Designing a minibinder against the ribonuclease P protein component

A surface crowded with arginines poses a chemical problem: charged groups are already comfortable in water, so a binder must give them well-placed partners while also covering the nonpolar patches between them. The target here is the protein component of bacterial ribonuclease P, where basic helices and loops flank strands bearing hydrophobic side chains. Every structure and binding outcome described below is a prediction from modeled complexes, and none has been measured.

Target sequence: MIPRARRLRRNADFKTVRDGARPNGAGPIQIIALAREPAVPVSCARFGIVVSRRVGNAVIRNLVRRRLRAALAPLLPRVADKWDVVIGTRPAAASTPFDQLASALEVGLRRAGVIVHAPVRLDPAP

Starting binder, a helical protein of 86 residues: PSKVTKELIAILEKYAELYASADEDDDLQNKVQDEFFKVMHDAFKKNGLNVSEDDLDDAWMDYMVGGEEYGKDAENIVEMLIKLAQ

Backbone model:
């Protein structure tokens, strides 16, 4: 769902993001994002997902993870390659309908400055 | 920092690394998170302290995602947890 190259997989990378940025909330979603330094090789944006234990048991936490990945996937074209992003959930994520969860994720990413209001792409064909 | 604080920092950083390295293995992420809570509770209890599950979750989320309540420095987070557990 989210390609391996787009995933944060080391605590050092999580630390870098949280040390260099401030979180932005949007309903049941909390976003913290850091633009990598220009000298760092740019491959693609990377994401980490952290689900609060109060969201529920393992089954519920897995459901929320899958829904967040599904909500994130269509937004990826709108995220510049330089971004490292950590997405956190509050307990309310467990009872938030998917469309509202997806909307909150988009709002949070926009507030963090990670995405713009429209996809960044050139449409060469009329 | 105290001996207790150093021990608790080591636990927090160990489980944060295990969580991050679990990547998209959801079952492993859940296991790591649940083990973190147990190990932290046991470490607090060993030192005569009783930390709440809610405080641990708040601290974990602040540490992993960044937060304003406990901060984002492992030492500050652990020292706040100790204060709350007294």

The binder's first helix lies near the target's Asn11 and Phe14, and the following loop meets target Arg7. Its second helix faces target Arg61, Asn62 and Arg65. Its third sets carboxylates against target Arg53 and Arg54, and nonpolar side chains against target Val50. Each design is compared with the reference, the best binder so far, which is initially the starting sequence. Substitutions always refer to the binder.

The predicted affinity conferred by Ala20Leu and Asp27Gln falls far below that of the reference. Ala20 sits against the target's Arg10, Asn11 and Phe14, whereas leucine keeps only the latter two. Gln27 gives up the hydrogen bond from Asp27 to target Asn62. Either a poor fit of the larger leucine or the missing bond could be responsible.

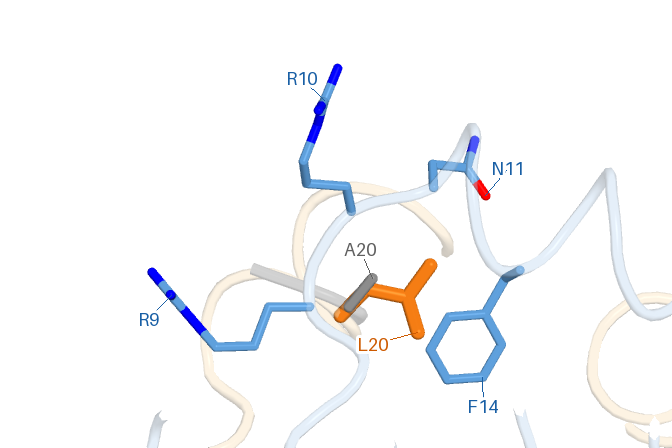
Ala20Leu beside target Arg9, Arg10, Asn11 and Phe14, with the old side chain gray, the new one orange and target residues blue. The close-ups each come from a single predicted structure, whose polar contacts are dashed; the text counts only contacts that most of the models share.

In the presence of Ala16Gly and Glu24Gly, predicted binding appears greatly diminished. Ala16 only grazes target Asn11, while Glu24 forms a salt bridge with target Arg7 and rests against target Arg69. The variant has no reliable modeled placement, so its contacts cannot be read. Glycine tends to destabilize helices, which may matter at position 16.

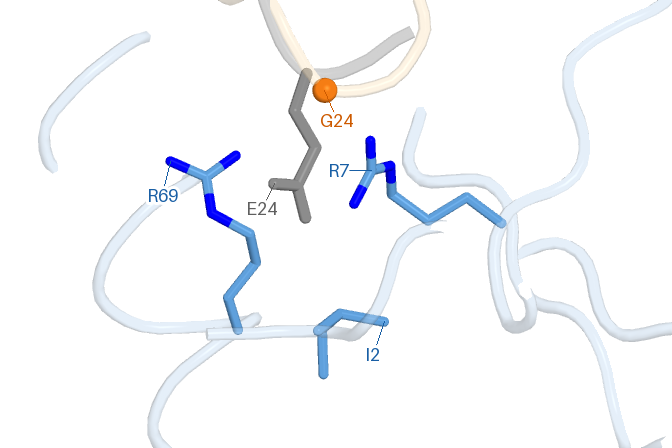
Glu24Gly, overlaid on the reference pose, near target Ile2, Arg7 and Arg69.

When Glu24Gly and Lys72Ser are introduced into the reference, predicted binding declines sharply. Besides removing the same salt bridge, this design shortens Lys72, which hydrogen-bonds to the target backbone at Arg18, Asp19 and Ala21. Again the model settles on no clear arrangement, and the substitutions cannot be judged separately.

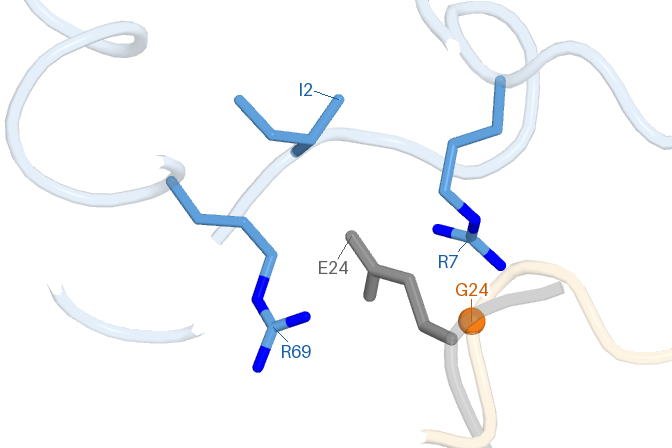
Glu24Gly near target Ile2, Arg7 and Arg69, with the variant placed on the reference pose.

The Asn30Asp and Met61Ile form of the binder is expected to grip the target much less tightly. Asn30 hydrogen-bonds to the target's Arg61, Asn62, Arg65 and the backbone of Ala58. Aspartate makes salt bridges to those arginines but loses the other bonds, as its side chain cannot donate hydrogen as an amide does. The branched Ile61 also loses methionine's packing against target Val51 and Gly88. Added charge evidently does not guarantee a better interface.

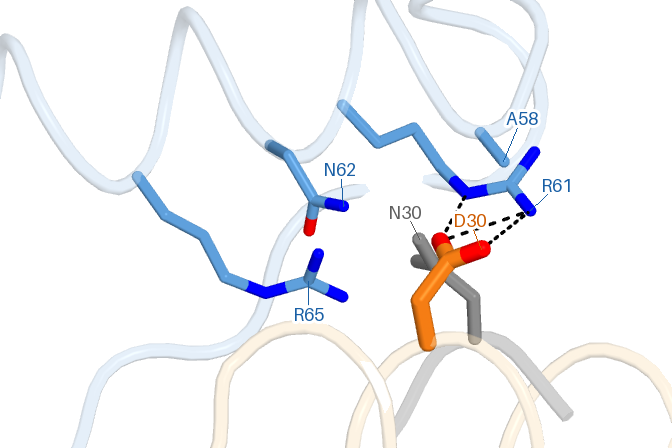
Asn30Asp among target Ala58, Arg61, Asn62 and Arg65.

The complex with the Asp26Gly and Gly67Ser variant is predicted to be far weaker than the reference. Asp26, on the second helix, pairs with target Arg69 and lies against target Asn62 and Arg65; glycine merely brushes target Arg10. Position 67 contributes little in either form. The binder's Asp23 and Glu24 also lose their salt bridges to target Arg7, suggesting that the disturbance spreads into the loop.

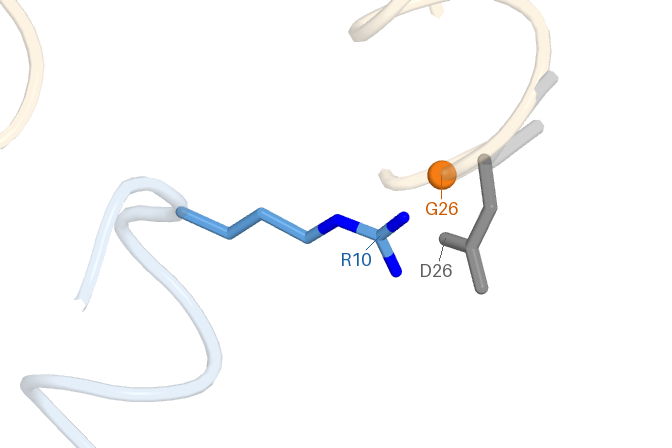
Asp26Gly near target Arg10, with the old binder overlaid on the new pose.

The computed affinity conferred by Ala20Gly, Phe37Pro and Tyr63Pro trails the reference by a wide margin. In the reference, Phe37 leans on target Arg53, and Tyr63 both packs against and hydrogen-bonds to target Arg18. No dependable pose emerges for the variant. Proline lacks the backbone NH that a helix uses, and with glycine in the remaining helix, the fold itself may suffer.

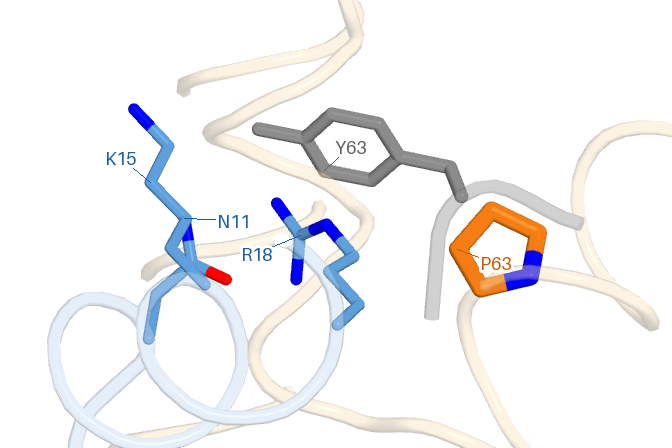
Tyr63Pro, placed on the reference pose, beside target Asn11, Lys15 and Arg18.

With Glu17Val, Gln29Arg and Asp54Glu present, modeled binding appears much reduced. Val17 cannot make the hydrogen bond from Glu17 to the backbone of target Asn11. Arg29 puts a positive charge where glutamine bonded to target Arg65, a likely source of repulsion. The binder adopts a different pose, with Glu54 pairing with target Arg69 instead of target Arg54.

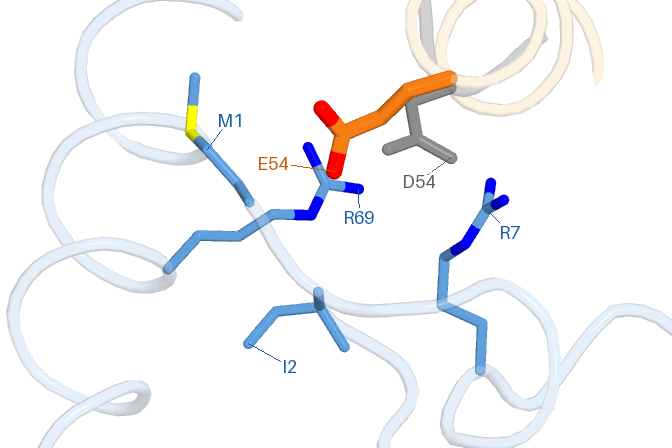
Asp54Glu near target Met1, Ile2, Arg7 and Arg69, with the old binder overlaid on the new pose.

When Ala20Gly and Asp23Asn enter the reference, predicted binding drops steeply. Glycine removes the methyl group that meets target Phe14, and asparagine neutralizes the carboxylate paired with target Arg4 and Arg7. The variant cannot be placed with confidence, leaving it unclear which loss matters.

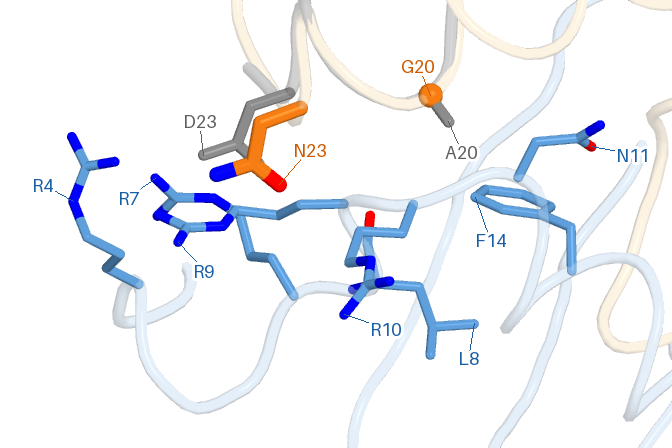
Ala20Gly and Asp23Asn on the reference pose, near target Arg4, Arg7, Arg9 and Phe14.

The Glu53Asp and Asp62Ala form is predicted to grip the target more tightly. The shorter Asp53 keeps the salt bridge to target Arg53, and position 62 only skims target Arg18 before and after. The contacts do not explain the gain, and binder Met61 even loses touch with target Val51. Alanine's greater helix propensity may help. Both substitutions are carried into the new reference.

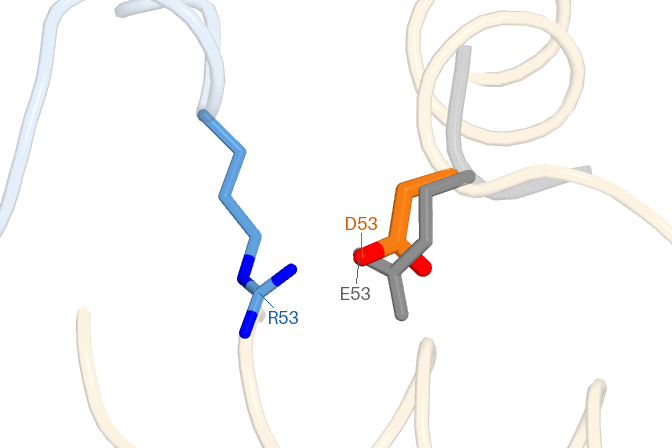
Glu53Asp beside target Arg53.

The complex with the Asp26Trp, Asn30Tyr and Phe37Tyr variant is computed to hold far less tightly than this reference. Trp26 spreads over the target's Asn62, Arg65, Arg66 and Arg69 but forfeits the salt bridge. Tyr30 replaces asparagine's bonds to target side chains with packing and a bond to the backbone of target Asn62. Tyr37 still rests on target Arg53. Aromatic bulk seems a poor exchange for polar pairing here.

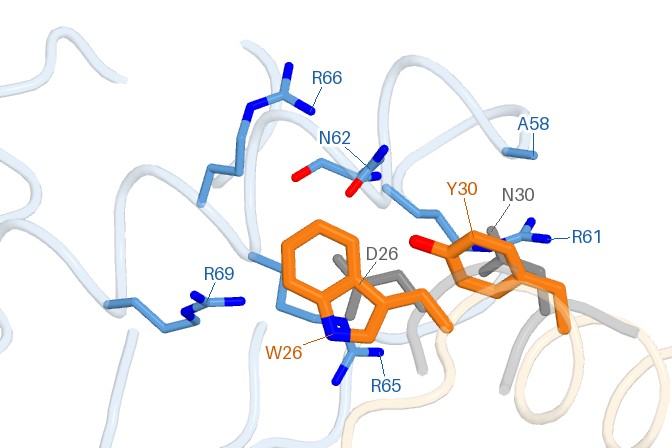
Asn30Tyr and Asp26Trp against target Arg61, Asn62, Arg65, Arg66 and Arg69.

The expected affinity conferred by Asp27Thr and Val65Leu trails that of the reference. Thr27 loses the hydrogen bond to target Asn62. Val65 nestles among the target's Gln30, Val50, Val86 and Gly88, while leucine retains only Val86 and Gly88. A larger side chain can therefore reach less of a surface, although either substitution may cause the decline.

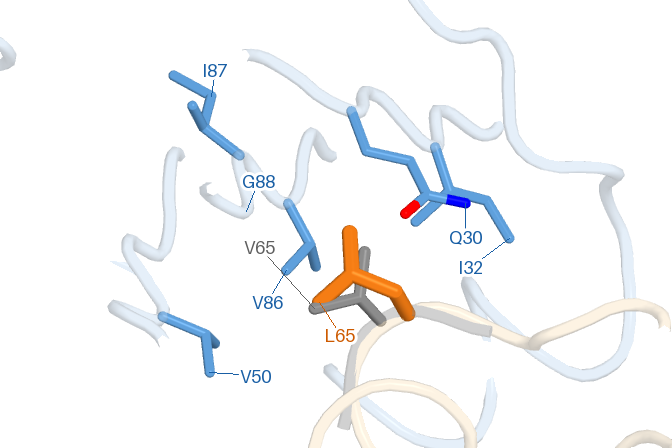
Val65Leu over target Gln30, Ile32, Val50, Val86 and Gly88.

In the presence of Glu13Gln, Asp54Glu and Met61Lys, predicted binding appears far weaker. Position 13 barely reaches target Asn11 either way. Glu54 still touches target Arg54 but without a salt bridge, and binder Asp57 loses its own bridge to that arginine. Lys61 abandons methionine's packing on target Val50 and Gly88, plausibly because a charged tip is ill suited to that nonpolar patch.

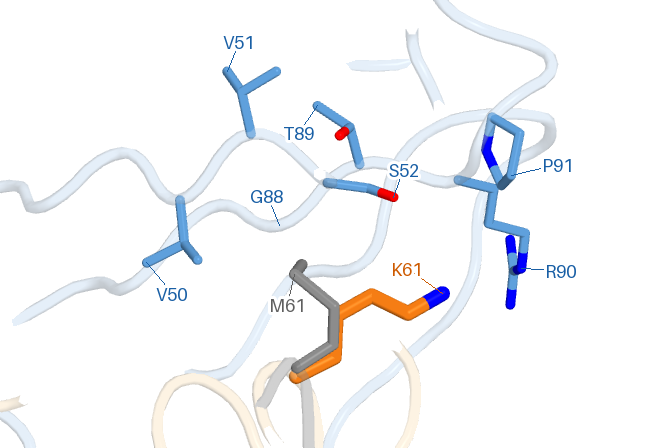
Met61Lys near target Val50, Ser52, Gly88, Thr89 and Arg90.

When Gln33Ser, Phe37Arg and Tyr63Glu are introduced, computed binding falls heavily. Serine is probably too short to copy the bond from Gln33 to the backbone of target Val51. Arg37 brings like charge to where a ring met target Arg53, and Glu63 removes the ring beside target Arg18. These explanations are tentative, since the model finds no convincing pose.

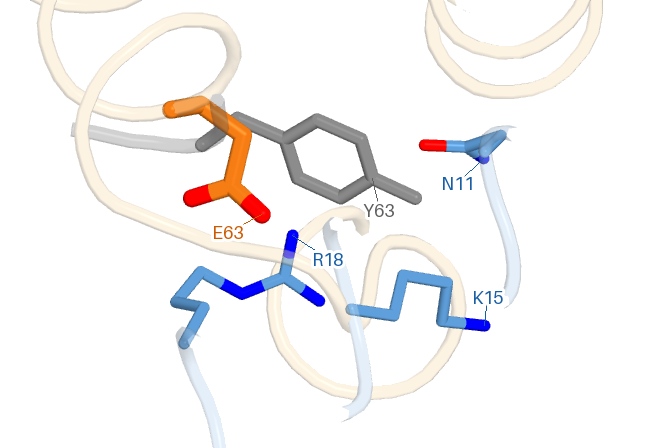
Tyr63Glu, overlaid on the reference pose, near target Asn11, Lys15 and Arg18.

The Asp23Gln, Glu24Gly and Phe44His form is expected to grip the target more tightly. The salt bridges to target Arg7 disappear, but Gln23 packs against the target's Arg7, Gly48 and Ile49 and hydrogen-bonds to the Ile49 backbone. Binder Ser21 gains bonds to target Arg9, and binder Tyr19 to the backbone of target Val51. Position 44 makes no lasting contact in either form. Gly24 may let the loop settle closer, though its earlier appearances show that it is no guarantee of improvement. All three substitutions join the reference.

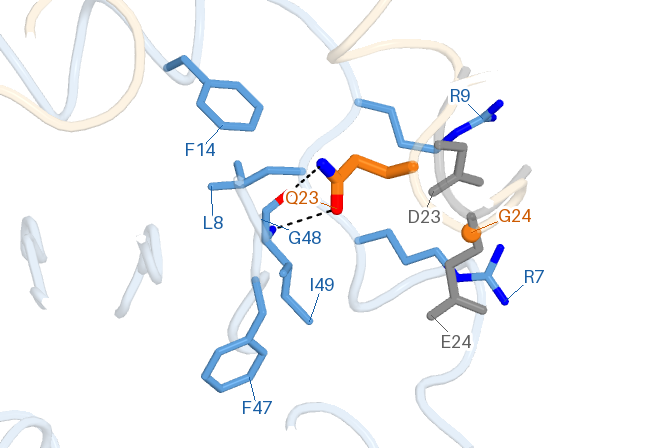
Asp23Gln and Glu24Gly beside target Arg7, Arg9, Phe14, Gly48 and Ile49.

The complex with the Glu17Phe, Asp57Asn and Met64Lys variant is predicted to be much looser than the updated reference. Phe17 loses the bond to target Asn11, and Lys64 leaves the hydrophobic contact with target Phe14 and Val50. Asp57 engages the target's Ser52, Arg53 and Arg54, whereas Asn57 ends up against target Arg7, suggesting that the binder has moved.

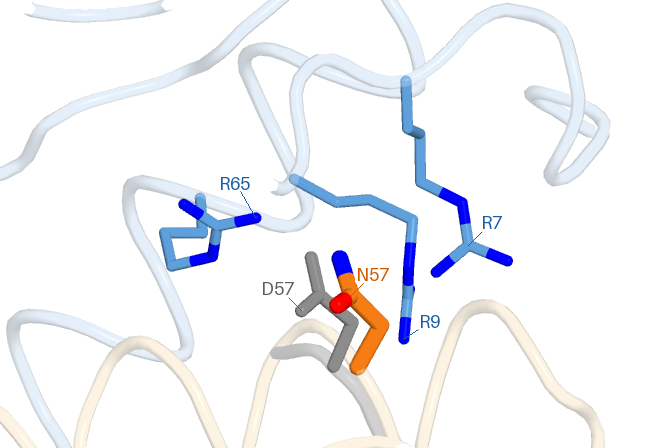
Asp57Asn near target Arg7, Arg9 and Arg65, with the old binder overlaid on the new pose.

The modeled affinity conferred by Tyr19Glu, Asp26Ala and Gly66Glu lies far beneath that of the reference. Tyr19 covers target Val50 while bonding to target Arg65 and the Val51 backbone, a dual role that glutamate is unlikely to fill. Ala26 cannot pair with target Arg69, and Glu66 adds bulk near target Pro23 and Gln30. The variant's placement is too uncertain to separate these effects.

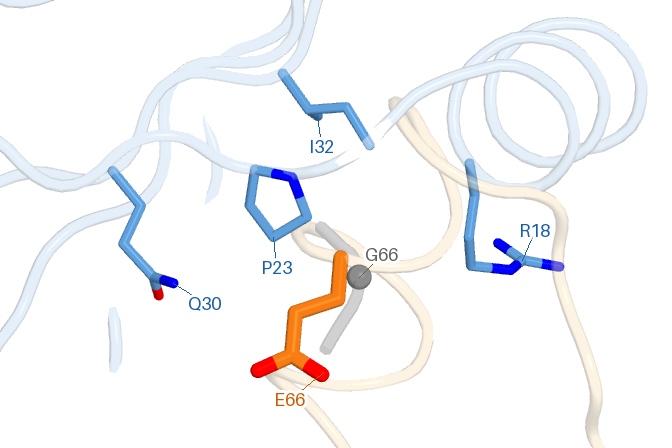
Gly66Glu on the reference pose, near target Arg18, Pro23, Gln30 and Ile32.

With Ala20Thr, Gln33Arg and Val65Ile present, predicted binding appears severely diminished. The pose shifts, and Thr20 loses alanine's contacts with target Arg9, Arg10 and Phe14. Arg33 gives up glutamine's bonds to target Val51 and Arg61 and lies near the like charges of target Arg4 and Arg9. Ile65 moves from the strands to target Asn11 and Phe14.

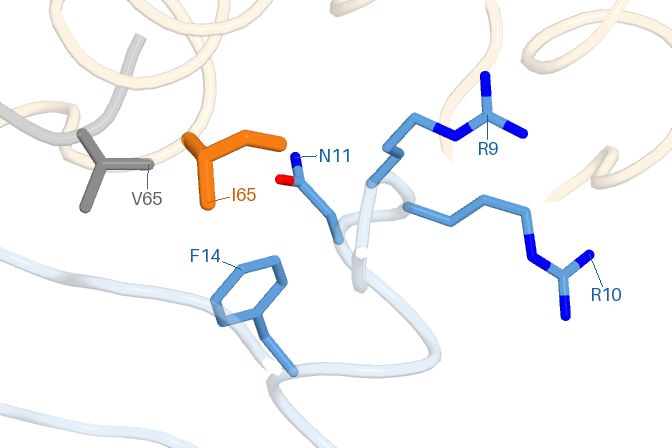
Val65Ile near target Arg9, Arg10, Asn11 and Phe14, with the old binder overlaid on the new pose.

When Ser21Gln, Gln23Tyr and Asp57Asn are introduced, expected binding declines greatly. Gln21 keeps a bond to target Arg9 but loses the backbone-to-backbone pairing. Tyr23 packs on target Ile49 without bonding to its backbone. Asn57 preserves the hydrogen bonds to target Ser52 and Arg53 but not the salt bridge to target Arg54. Each position stays in contact while shedding a specific polar interaction, which may explain the loss.

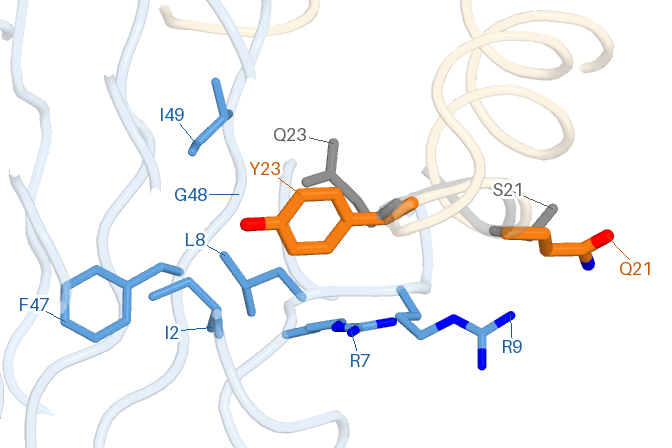
Gln23Tyr and Ser21Gln beside target Arg7, Arg9, Gly48 and Ile49.

The Phe37Thr and Glu68Ser form is predicted to grip the target far less tightly. Thr37 no longer covers target Arg53, and Ser68 exchanges the salt bridge with target Arg22 for a hydrogen bond to target Arg53. Binder Asp53 and Asp57 lose their salt bridges too, pointing to a wider rearrangement.

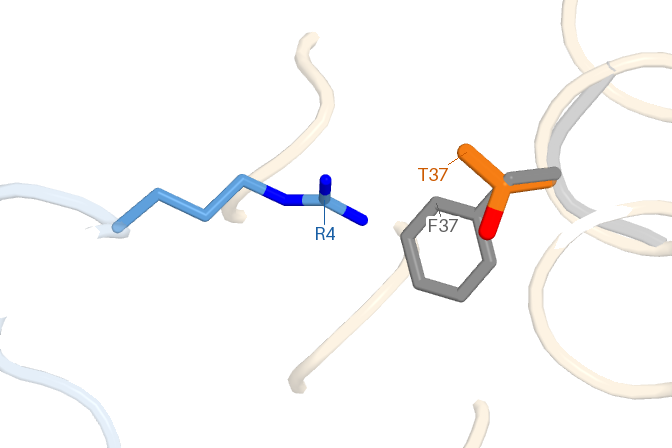
Phe37Thr near target Arg4, with the old binder overlaid on the new pose.

The best design overall carries Asp23Gln, Glu24Gly, Phe44His, Glu53Asp and Asp62Ala. It is predicted to bind far better than the starting binder, with a confidently modeled interface.

Final sequence: PSKVTKELIAILEKYAELYASAQGDDDLQNKVQDEFFKVMHDAHKKNGLNVSDDDLDDAWMAYMVGGEEYGKDAENIVEMLIKLAQ

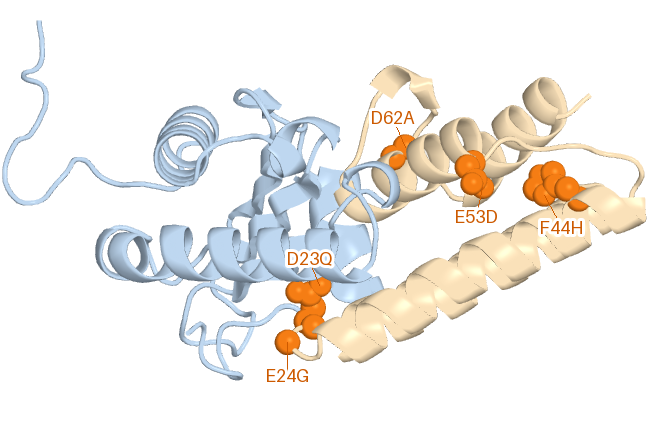
The whole final complex, with the target pale blue, the binder pale orange and side chains that differ from the start as orange spheres.

Because substitutions come in groups, the lessons for individual positions are inferences. The predictions favor a nonpolar core of binder Tyr19, Met61, Met64 and Val65 around target Val50, with a small Ala20 against target Phe14. They favor carboxylates at binder positions 26, 34, 53, 54, 57, 58 and 68 facing the target's arginines, and the rings of Phe37 and Tyr63 against target Arg53 and Arg18. Where target backbone is available, they favor neutral hydrogen-bonding residues: Ser21, Gln23, Asn30 and Gln33, with Gly24 in the adjoining loop. They disfavor designs that add positive charge, put proline or glycine into the helices, reshape the snug nonpolar side chains, or trade well-placed polar bonds for aromatic bulk.